# Fitting a minibinder to a fungal stress-response A/B barrel protein

The surface covered by the binder was mostly helical: a hydrophobic patch of isoleucine and methionine side chains, with charged residues at one end and a loop leading into an acidic stretch of strand at the other. It belongs to a stress-response A/B barrel domain-containing protein from Agaricomycetes. Nothing here was measured, and every structure and outcome came from computational prediction.

Target sequence: MSPITRFVAFKYKPTVTEEEKKAAIQGLLDLYALKSEYVSDVQVGKNNNGEGYSKGFDVAFSVKFRSVEDRDKFNPDADHITYGMSVIPIVEDLMVYDFVNGEY

Starting binder, 92 residues: SEFEEVKREAAEEFAEKFKEVLKKNGLDLDEEKMIKLKEVLFNINLDNVDEQVDKVKEIFKDIKDPLLLEAIVQFIRSFAIYINLEKEEIDQ

Co-folded model of the target and the binder:
Amino acid sequence: MSPITRFVAFKYKPTVTEEEKKAAIQGLLDLYALKSEYVSDVQVGKNNNGEGYSKGFDVAFSVKFRSVEDRDKFNPDADHITYGMSVIPIVEDLMVYDFVNGEY
Amino acid sequence: SEFEEVKREAAEEFAEKFKEVLKKNGLDLDEEKMIKLKEVLFNINLDNVDEQVDKVKEIFKDIKDPLLLEAIVQFIRSFAIYINLEKEEIDQ
């Protein structure tokens, strides 16, 4: 079974405060620590690309699921739903891609 | 059957958690909407997911934020995929 990489990016609403941004990041770190049976290799950071292709997205993160099965169990997980729904009010847009490394 | 009992328990748990989360987001599901949501979850499978998602969109037709509506729809689709995994495990 091939690991799944999930790539996510947020575009914050203009009215979102720095404290709200910090809480959103801490929330995702707490979620992934809590769900470490499904997900690992968490990386997160604010966009520092100056080339103009970021489409206004502010922060991105990636995680790894060991398999499709682990991802599919994580997706409807109650703690994942709680976190995901907490983010919706503070974003103008979000992007999620799932892929297997090396599959084109 | 074992699968039907597992599905019923999963659907009840999902619906109650979803109600709790939506309430924290200012969406208080009344009894009628909860009944309809549970009916969707009891019936959903990979063969009928698009039909059941349409019912979810009707339940939440008053939501004006398209990101919120899409998030709701995607969690329902994730439930359908998860319950299919449970079915396959039991059938083995």
């Amino acid at each position: 079974m091939s690991p799944i990489t999930r790539f996510v990016a947020f575009k914050y609403k203009p009215t979102v405060t720095e404290e709200e941004k910090k809480a959103a990041i801490q929330g995702l770190l707490d979620l992934y620590a809590l769900k470490s049976e499904y997900v690992s290799d968490v990386q997160v950071g604010k966009n520092n690309n100056g080339e103009g292709y970021s489409k206004g997205f502010d922060v991105a993160f990636s995680v790894k699921f060991r398999s499709v099965e682990d991802r599919d169990k994580f997706n409807p997980d109650a703690d994942h739903i709680t976190y995901g729904m907490s983010v919706i009010p503070i974003v103008e847009d979000l992007m999620v891609y799932d892929f297997v490394n090396g599959e084109y | 059957s074992e699968f039907e009992e597992v599905k019923r328990e999963a659907a009840e748990e999902f619906a109650e958690k979803f109600k709790e989360v939506l309430k924290k987001n200012g969406l208080d599901l009344d009894e009628e909407k909860m009944i309809k949501l549970k009916e969707v979850l009891f019936n959903i499978n990979l063969d009928n997911v698009d039909e059941q998602v349409d019912k979810v969109k009707e339940i939440f037709k008053d939501i004006k934020d398209p990101l919120l509506l899409e998030a709701i729809v995607q969690f329902i689709r994730s439930f359908a995929i998860y319950i299919n995994l449970e079915k396959e495990e039991i059938d083995q």

The binder met this surface with helices 1 and 4. At each step, one or more replacements were made in the best design so far, the incumbent, and the variant was compared with it.

## Step 1: L67Y

L67Y, in binder helix 4, ranked far lower than the starting design. The leucine had rested on target V91, whereas the tyrosine lay against target D93 and hydrogen-bonded to it. Elsewhere, binder K17 lost its hydrogen bond to target T82, and binder F75 left target H80. The new polar contact apparently made a poor substitute for a compact aliphatic fit.

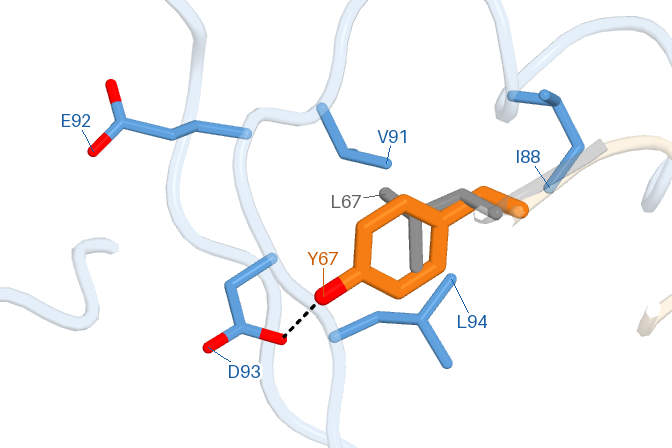
L67Y beside target I88, V91, E92 and D93, with the old side chain in gray, the new one in orange and target residues in blue. Throughout, dashed lines are the polar contacts of just the one model drawn; the text follows the consensus of the predictions, so the two can differ.

## Step 2: S78D

S78D ranked level with the incumbent and was not kept. Midway along helix 4, the aspartate sat against target N75 and P76 just as the serine had, although binder L67 came off target V91. The site seemed to have room for a small charged group but no partner to reward it.

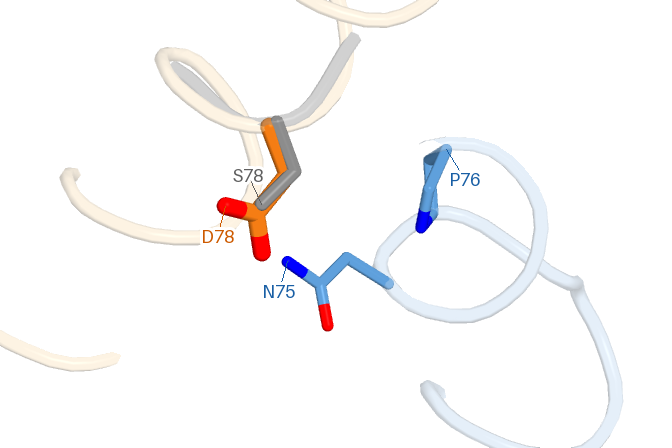
S78D with target N75 and P76.

## Step 3: F75L

With F75L, the design came out far behind in the prediction. The phenylalanine, in helix 4, had spanned target H80, I81 and M85, and the leucine reached only the latter two. Binder N25 gained contact with target P89, and binder L85 with target D72, but binder K17, F18 and L67 lost their holds on target T82, I81 and V91, respectively. Hydrophobicity alone seemed insufficient here without the breadth of the ring.

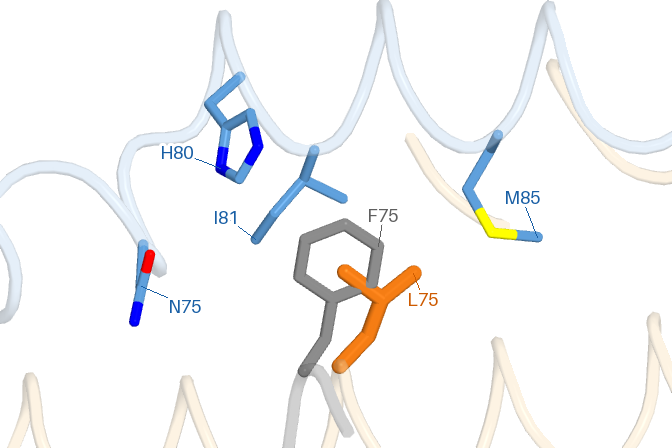
F75L among target N75, H80, I81 and M85.

## Step 4: L67D

L67D ranked far below the incumbent. The model could no longer place the binder with confidence, so the aspartate's contacts could not be read. Plausibly, a carboxylate was a poor partner for target V91, which the leucine had touched, and was repelled by nearby target E92 and D93.

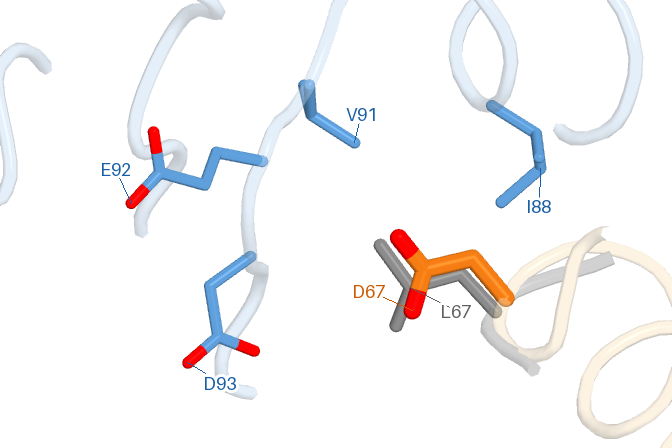
L67D laid onto the earlier design's pose, near target I88, V91, E92 and D93.

## Step 5: V21G/F75Q/F79D

The triple replacement V21G/F75Q/F79D fell far behind in the prediction, and its docking was uncertain. Binder V21, in helix 1, had touched target M85, while in helix 4 F75 had covered the hydrophobic patch and F79 had grazed target P76. Removing so much nonpolar surface, and putting glycine in a helix, could have harmed both interface and fold, though the blame could not be divided.

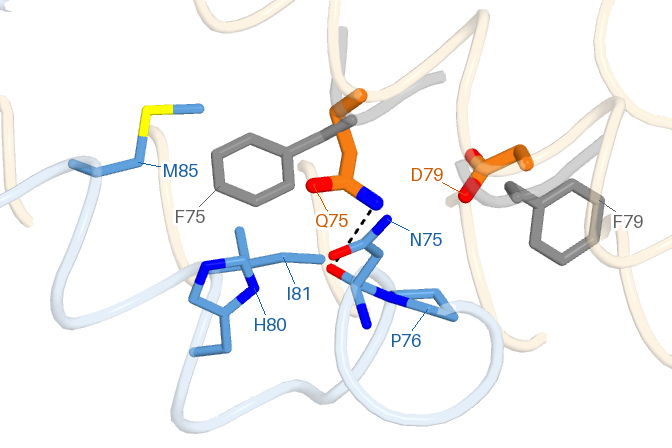
F75Q and F79D with target N75, P76, H80, I81 and M85.

## Step 6: F14Y/K17S/N25V

F14Y/K17S/N25V, all in helix 1, ranked lower. The tyrosine kept the phenylalanine's contact with target I81 and added target P76. The serine only brushed target A78 and lacked the lysine's hydrogen bond to target T82, while the valine, like the asparagine before it, skimmed target M85 and P89. Binder F18, A71 and I72 all gained contact with target M85. Weaker coverage of target A78 and T82 may have outweighed those gains, but no replacement was tested alone.

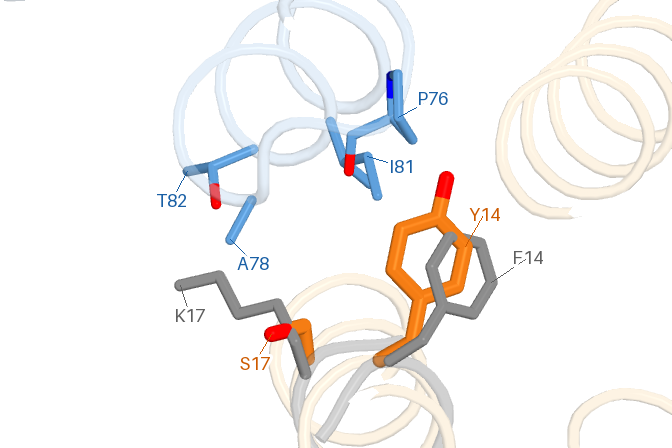
F14Y and K17S facing target P76, A78, I81 and T82.

## Step 7: L22T/L68V/A71I

L22T/L68V/A71I came out far behind in the prediction. In helix 1, the threonine pressed on target M85, which the leucine had hardly reached. In helix 4, V68 kept target I88 but lost M85, and I71 touched target I88 as the alanine had. Binder F75 also left target M85, and the bond from binder K17 to target T82 disappeared. These β-branched side chains, all less favorable in a helix, may together have altered how the binder sat on the patch.

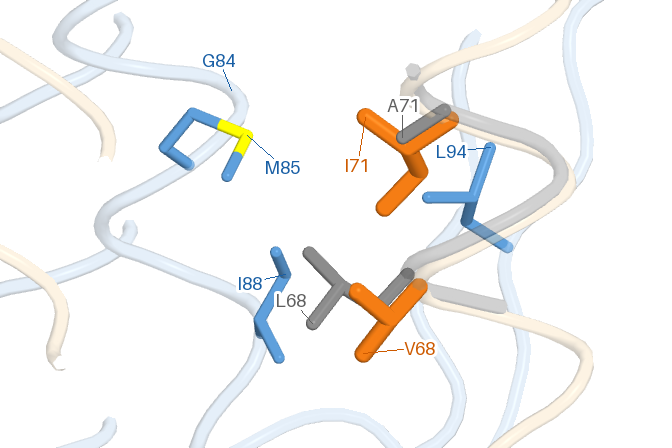
A71I and L68V near target G84, M85, I88 and L94.

## Step 8: F14Y/I81A/E89D

F14Y/I81A/E89D ranked far lower. This time the tyrosine in helix 1 traded target I81 for P76. In helix 4, the alanine scarcely reached target D72, where the isoleucine had rested, and the shorter aspartate lost the glutamate's salt bridge to target K73. Binder L68 and A71 let go of target I88, and binder K17 of target T82. New contacts with target M85 and P76 apparently did not offset losses at both ends of the site.

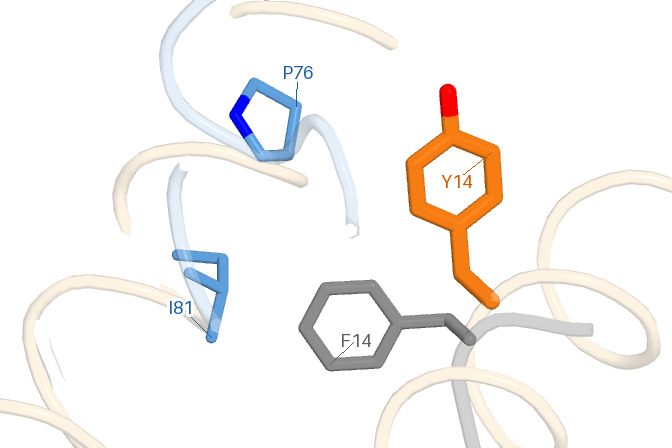
F14Y with target P76 and I81.

## Step 9: L68V

On its own, L68V ranked lower. The leucine had bridged target M85 and I88, and the shorter valine again held only I88, suggesting that reach mattered here. A salt bridge appeared between binder D65 and target K13, but binder K17 lost target T82 and binder F75 lost target H80. The drop was milder than in step 7, so the other replacements there had probably added to the cost.

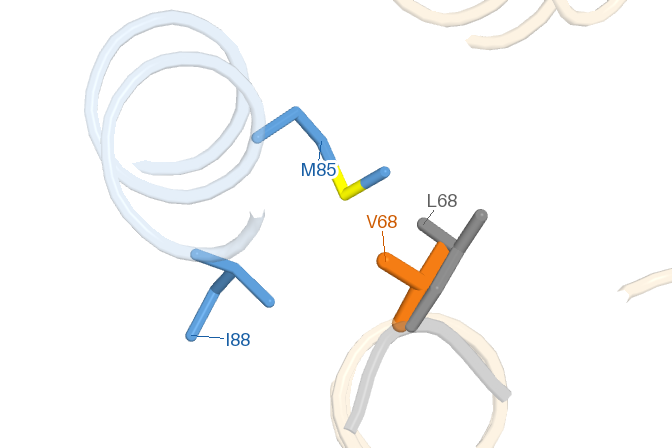
L68V against target M85 and I88.

## Step 10: I72E

I72E left the design behind the incumbent in the prediction. The glutamate, in helix 4, actually made more contact with target M85 than the isoleucine had, but it brought a charge up to a nonpolar side chain, which may have been costly. Once more, binder K17 and F75 parted from target T82 and H80, respectively.

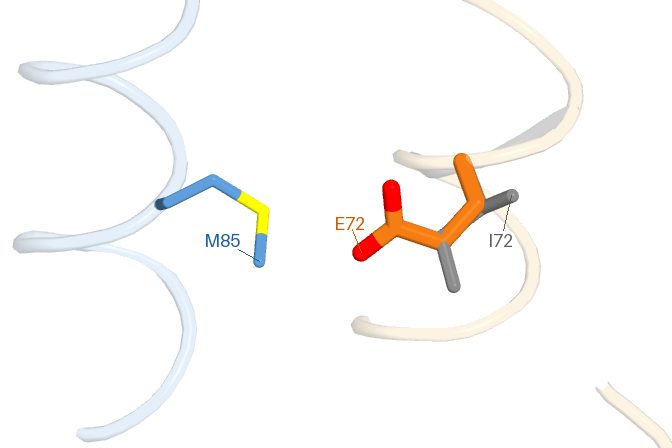
I72E beside target M85.

## Step 11: F18L

F18L ranked higher and became the incumbent. The phenylalanine, in helix 1, had leaned on target I81, while the leucine made no persistent contact with the target, so the contacts did not explain the gain. Perhaps the smaller side chain let its neighbors settle more comfortably over the patch.

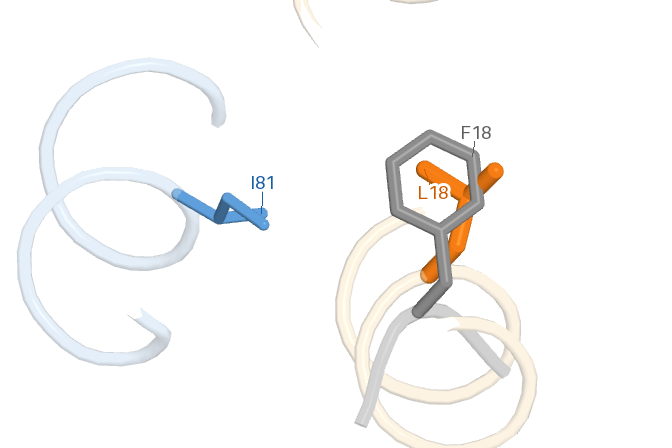
F18L near target I81.

## Step 12: F75Y

F75Y came out far behind the new incumbent in the prediction. The tyrosine kept target I81 but lost H80 and M85. Helix 1 was affected too: binder F14 moved from target I81 to P76, and binder K17 lost both target I81 and its bond to T82. The added hydroxyl probably had no comfortable place in this nonpolar site. Taken with step 3, this pointed to a need for an unsubstituted ring.

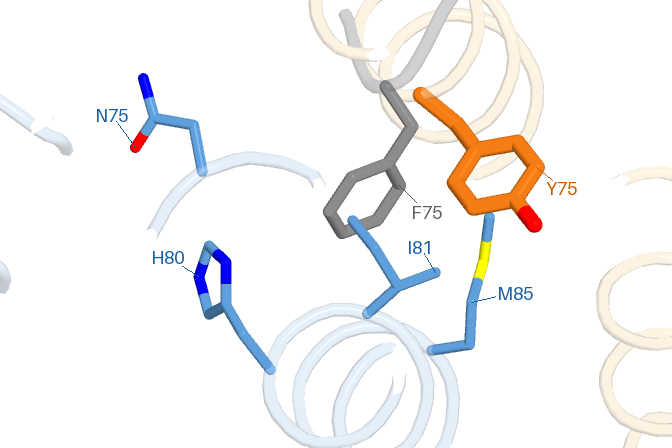
F75Y among target N75, H80, I81 and M85.

## Step 13: L67K/Y82E/L85V

L67K/Y82E/L85V, spread along helix 4, ranked far lower, with no reliable placement on the target. In the incumbent, binder L67 had lain on target V91 and E92, and binder Y82 on target K73 and P76, while binder L85 lightly touched target E69, D72 and K73. The new charges looked complementary to target E92 and K73, but presumably could not replace the lost packing. Their separate effects remained unknown.

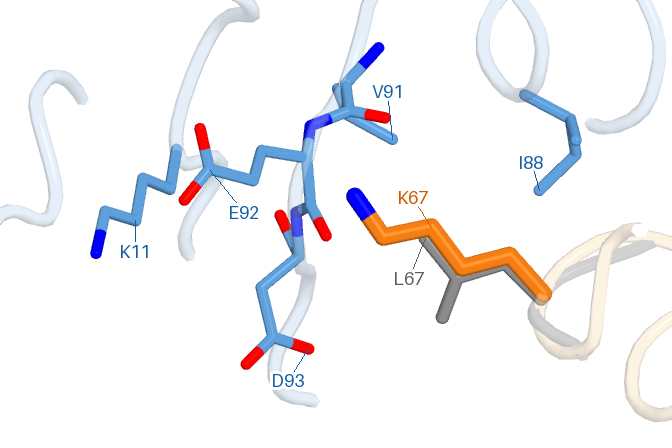
L67K laid onto the earlier design's pose, near target K11, I88, V91, E92 and D93.

## Step 14: F14V

With F14V, the design ranked far below the incumbent. The phenylalanine had sat firmly on target I81, but the valine only grazed target P76 and I81, and binder V21 lost its contact with target I81 as well. In this background, helix 1 seemed to depend on the large ring to cover that isoleucine.

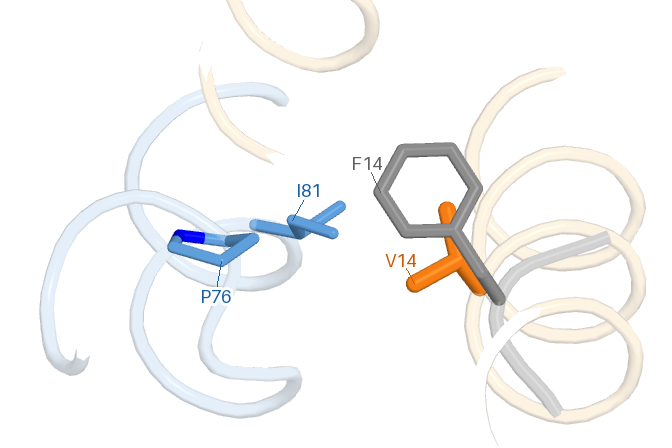
F14V with target P76 and I81.

## Step 15: K17V/V21N/E70K

K17V/V21N/E70K came out ahead in the prediction and was carried forward, together with F18L. In helix 1, V17 kept the lysine's contacts with target A78 and I81 but could not hydrogen-bond to target T82. That bond passed to N21, one turn along, which gave up the valine's contact with target I81 and lay against target T82 and M85. Position 70, in helix 4, made no lasting target contact with either charge. Binder L67 gained target I88, while binder L68 lost target M85.

The polar and nonpolar roles had in effect been exchanged, and a short amide may have served the threonine better than a flexible lysine. The gain, however, belonged to the set as a whole.

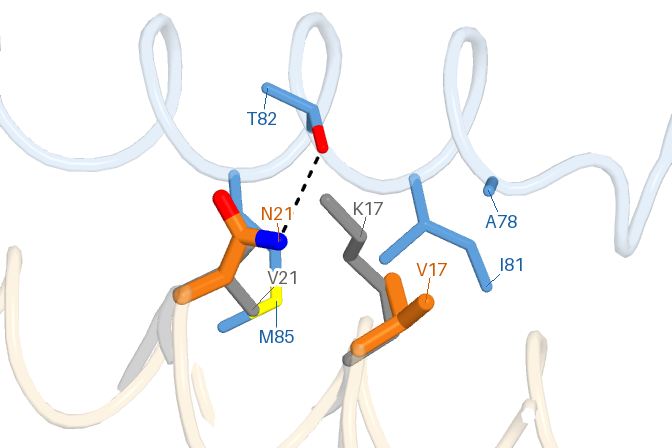
V21N and K17V facing target A78, I81, T82 and M85.

## Step 16: S78D

Tried in the new background, S78D again ranked about the same and was left out. Aspartate and serine both touched target N75 and P76, and no other contact changed, supporting the idea that either small polar residue fitted here.

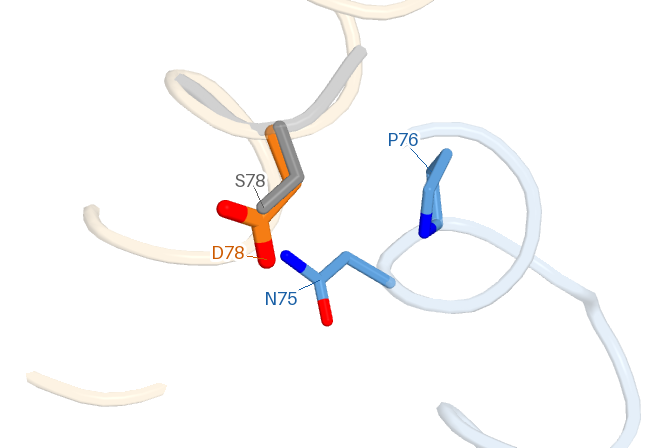
S78D beside target N75 and P76.

## Step 17: L18I/S78D/E88K

L18I/S78D/E88K came out neither ahead nor behind in the prediction, and the incumbent stood. Binder L18 had by now settled on target M85, whereas the isoleucine only skimmed target I81 and M85. D78 kept the serine's contacts, position 88 in helix 4 stayed clear of the target, and binder L85 shifted from target D72 to K73. These peripheral changes seemed to be tolerated together.

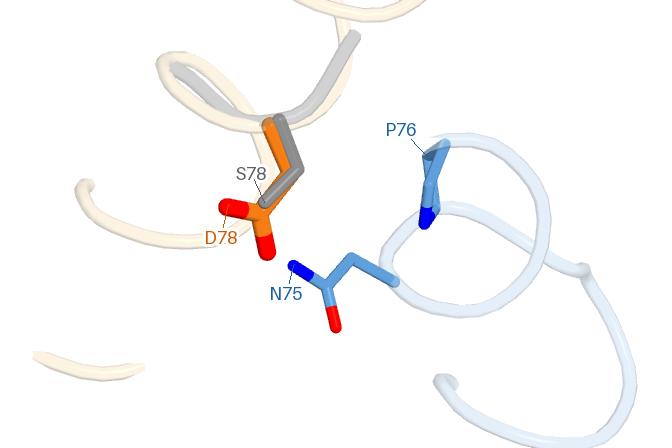
S78D with target N75 and P76.

## Step 18: F14V/N45T/E86V

F14V/N45T/E86V ranked on a par with the incumbent and was not adopted. Unlike in step 14, the valine maintained the phenylalanine's contact with target I81. Position 45, in a loop, and position 86, in helix 4, had no regular target contact before or after. Binder N25 lost a hydrogen bond to the backbone of target M85, and binder L85 again moved from target D72 to K73. The remodelled helix 1 may have made the ring less necessary, although the accompanying replacements could also have compensated.

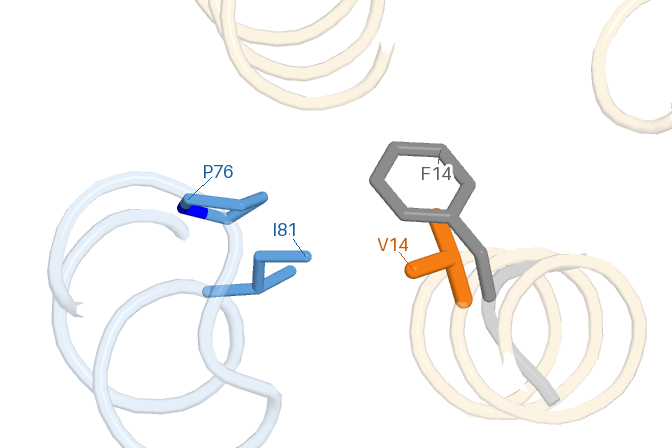
F14V beside target P76 and I81.

## The resulting design

The best design came from step 15 and carried K17V/F18L/V21N/E70K. It ranked far higher than the start, and its interface was predicted with confidence.

Final binder: SEFEEVKREAAEEFAEVLKENLKKNGLDLDEEKMIKLKEVLFNINLDNVDEQVDKVKEIFKDIKDPLLLKAIVQFIRSFAIYINLEKEEIDQ

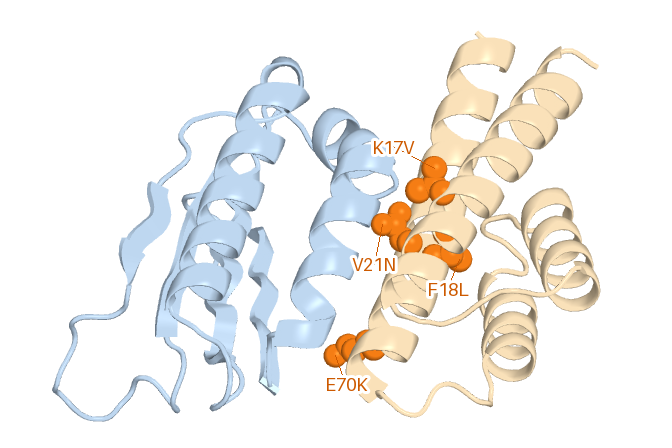
The whole final complex, with the target in pale blue, the binder in pale orange and side chains that differ from the start as orange spheres.

## What this target wants from a binder

The predictions favored nonpolar coverage of target I81, M85, I88 and V91. In binder helix 4, that meant phenylalanine at 75, where both leucine and tyrosine fell far behind, and leucines at 67 and 68. Binder I81, Y82, L85 and E89 covered the charged end, with E89 paired to target K73, but were altered only in combinations. Binder position 78 accepted serine or aspartate.

In helix 1, the favored arrangement put F14 and V17 on target I81, L18 and L22 on target M85, N21 in a hydrogen bond with target T82, and N25 in one with the backbone of target M85. Leucine was preferred to phenylalanine at 18, while the need for a ring at 14 appeared to depend on context.

The predictions argued against bulky polar or charged residues at binder position 67, a shorter side chain at 68, glutamate at 72, and giving up hydrophobic packing for an extra hydrogen bond or salt bridge.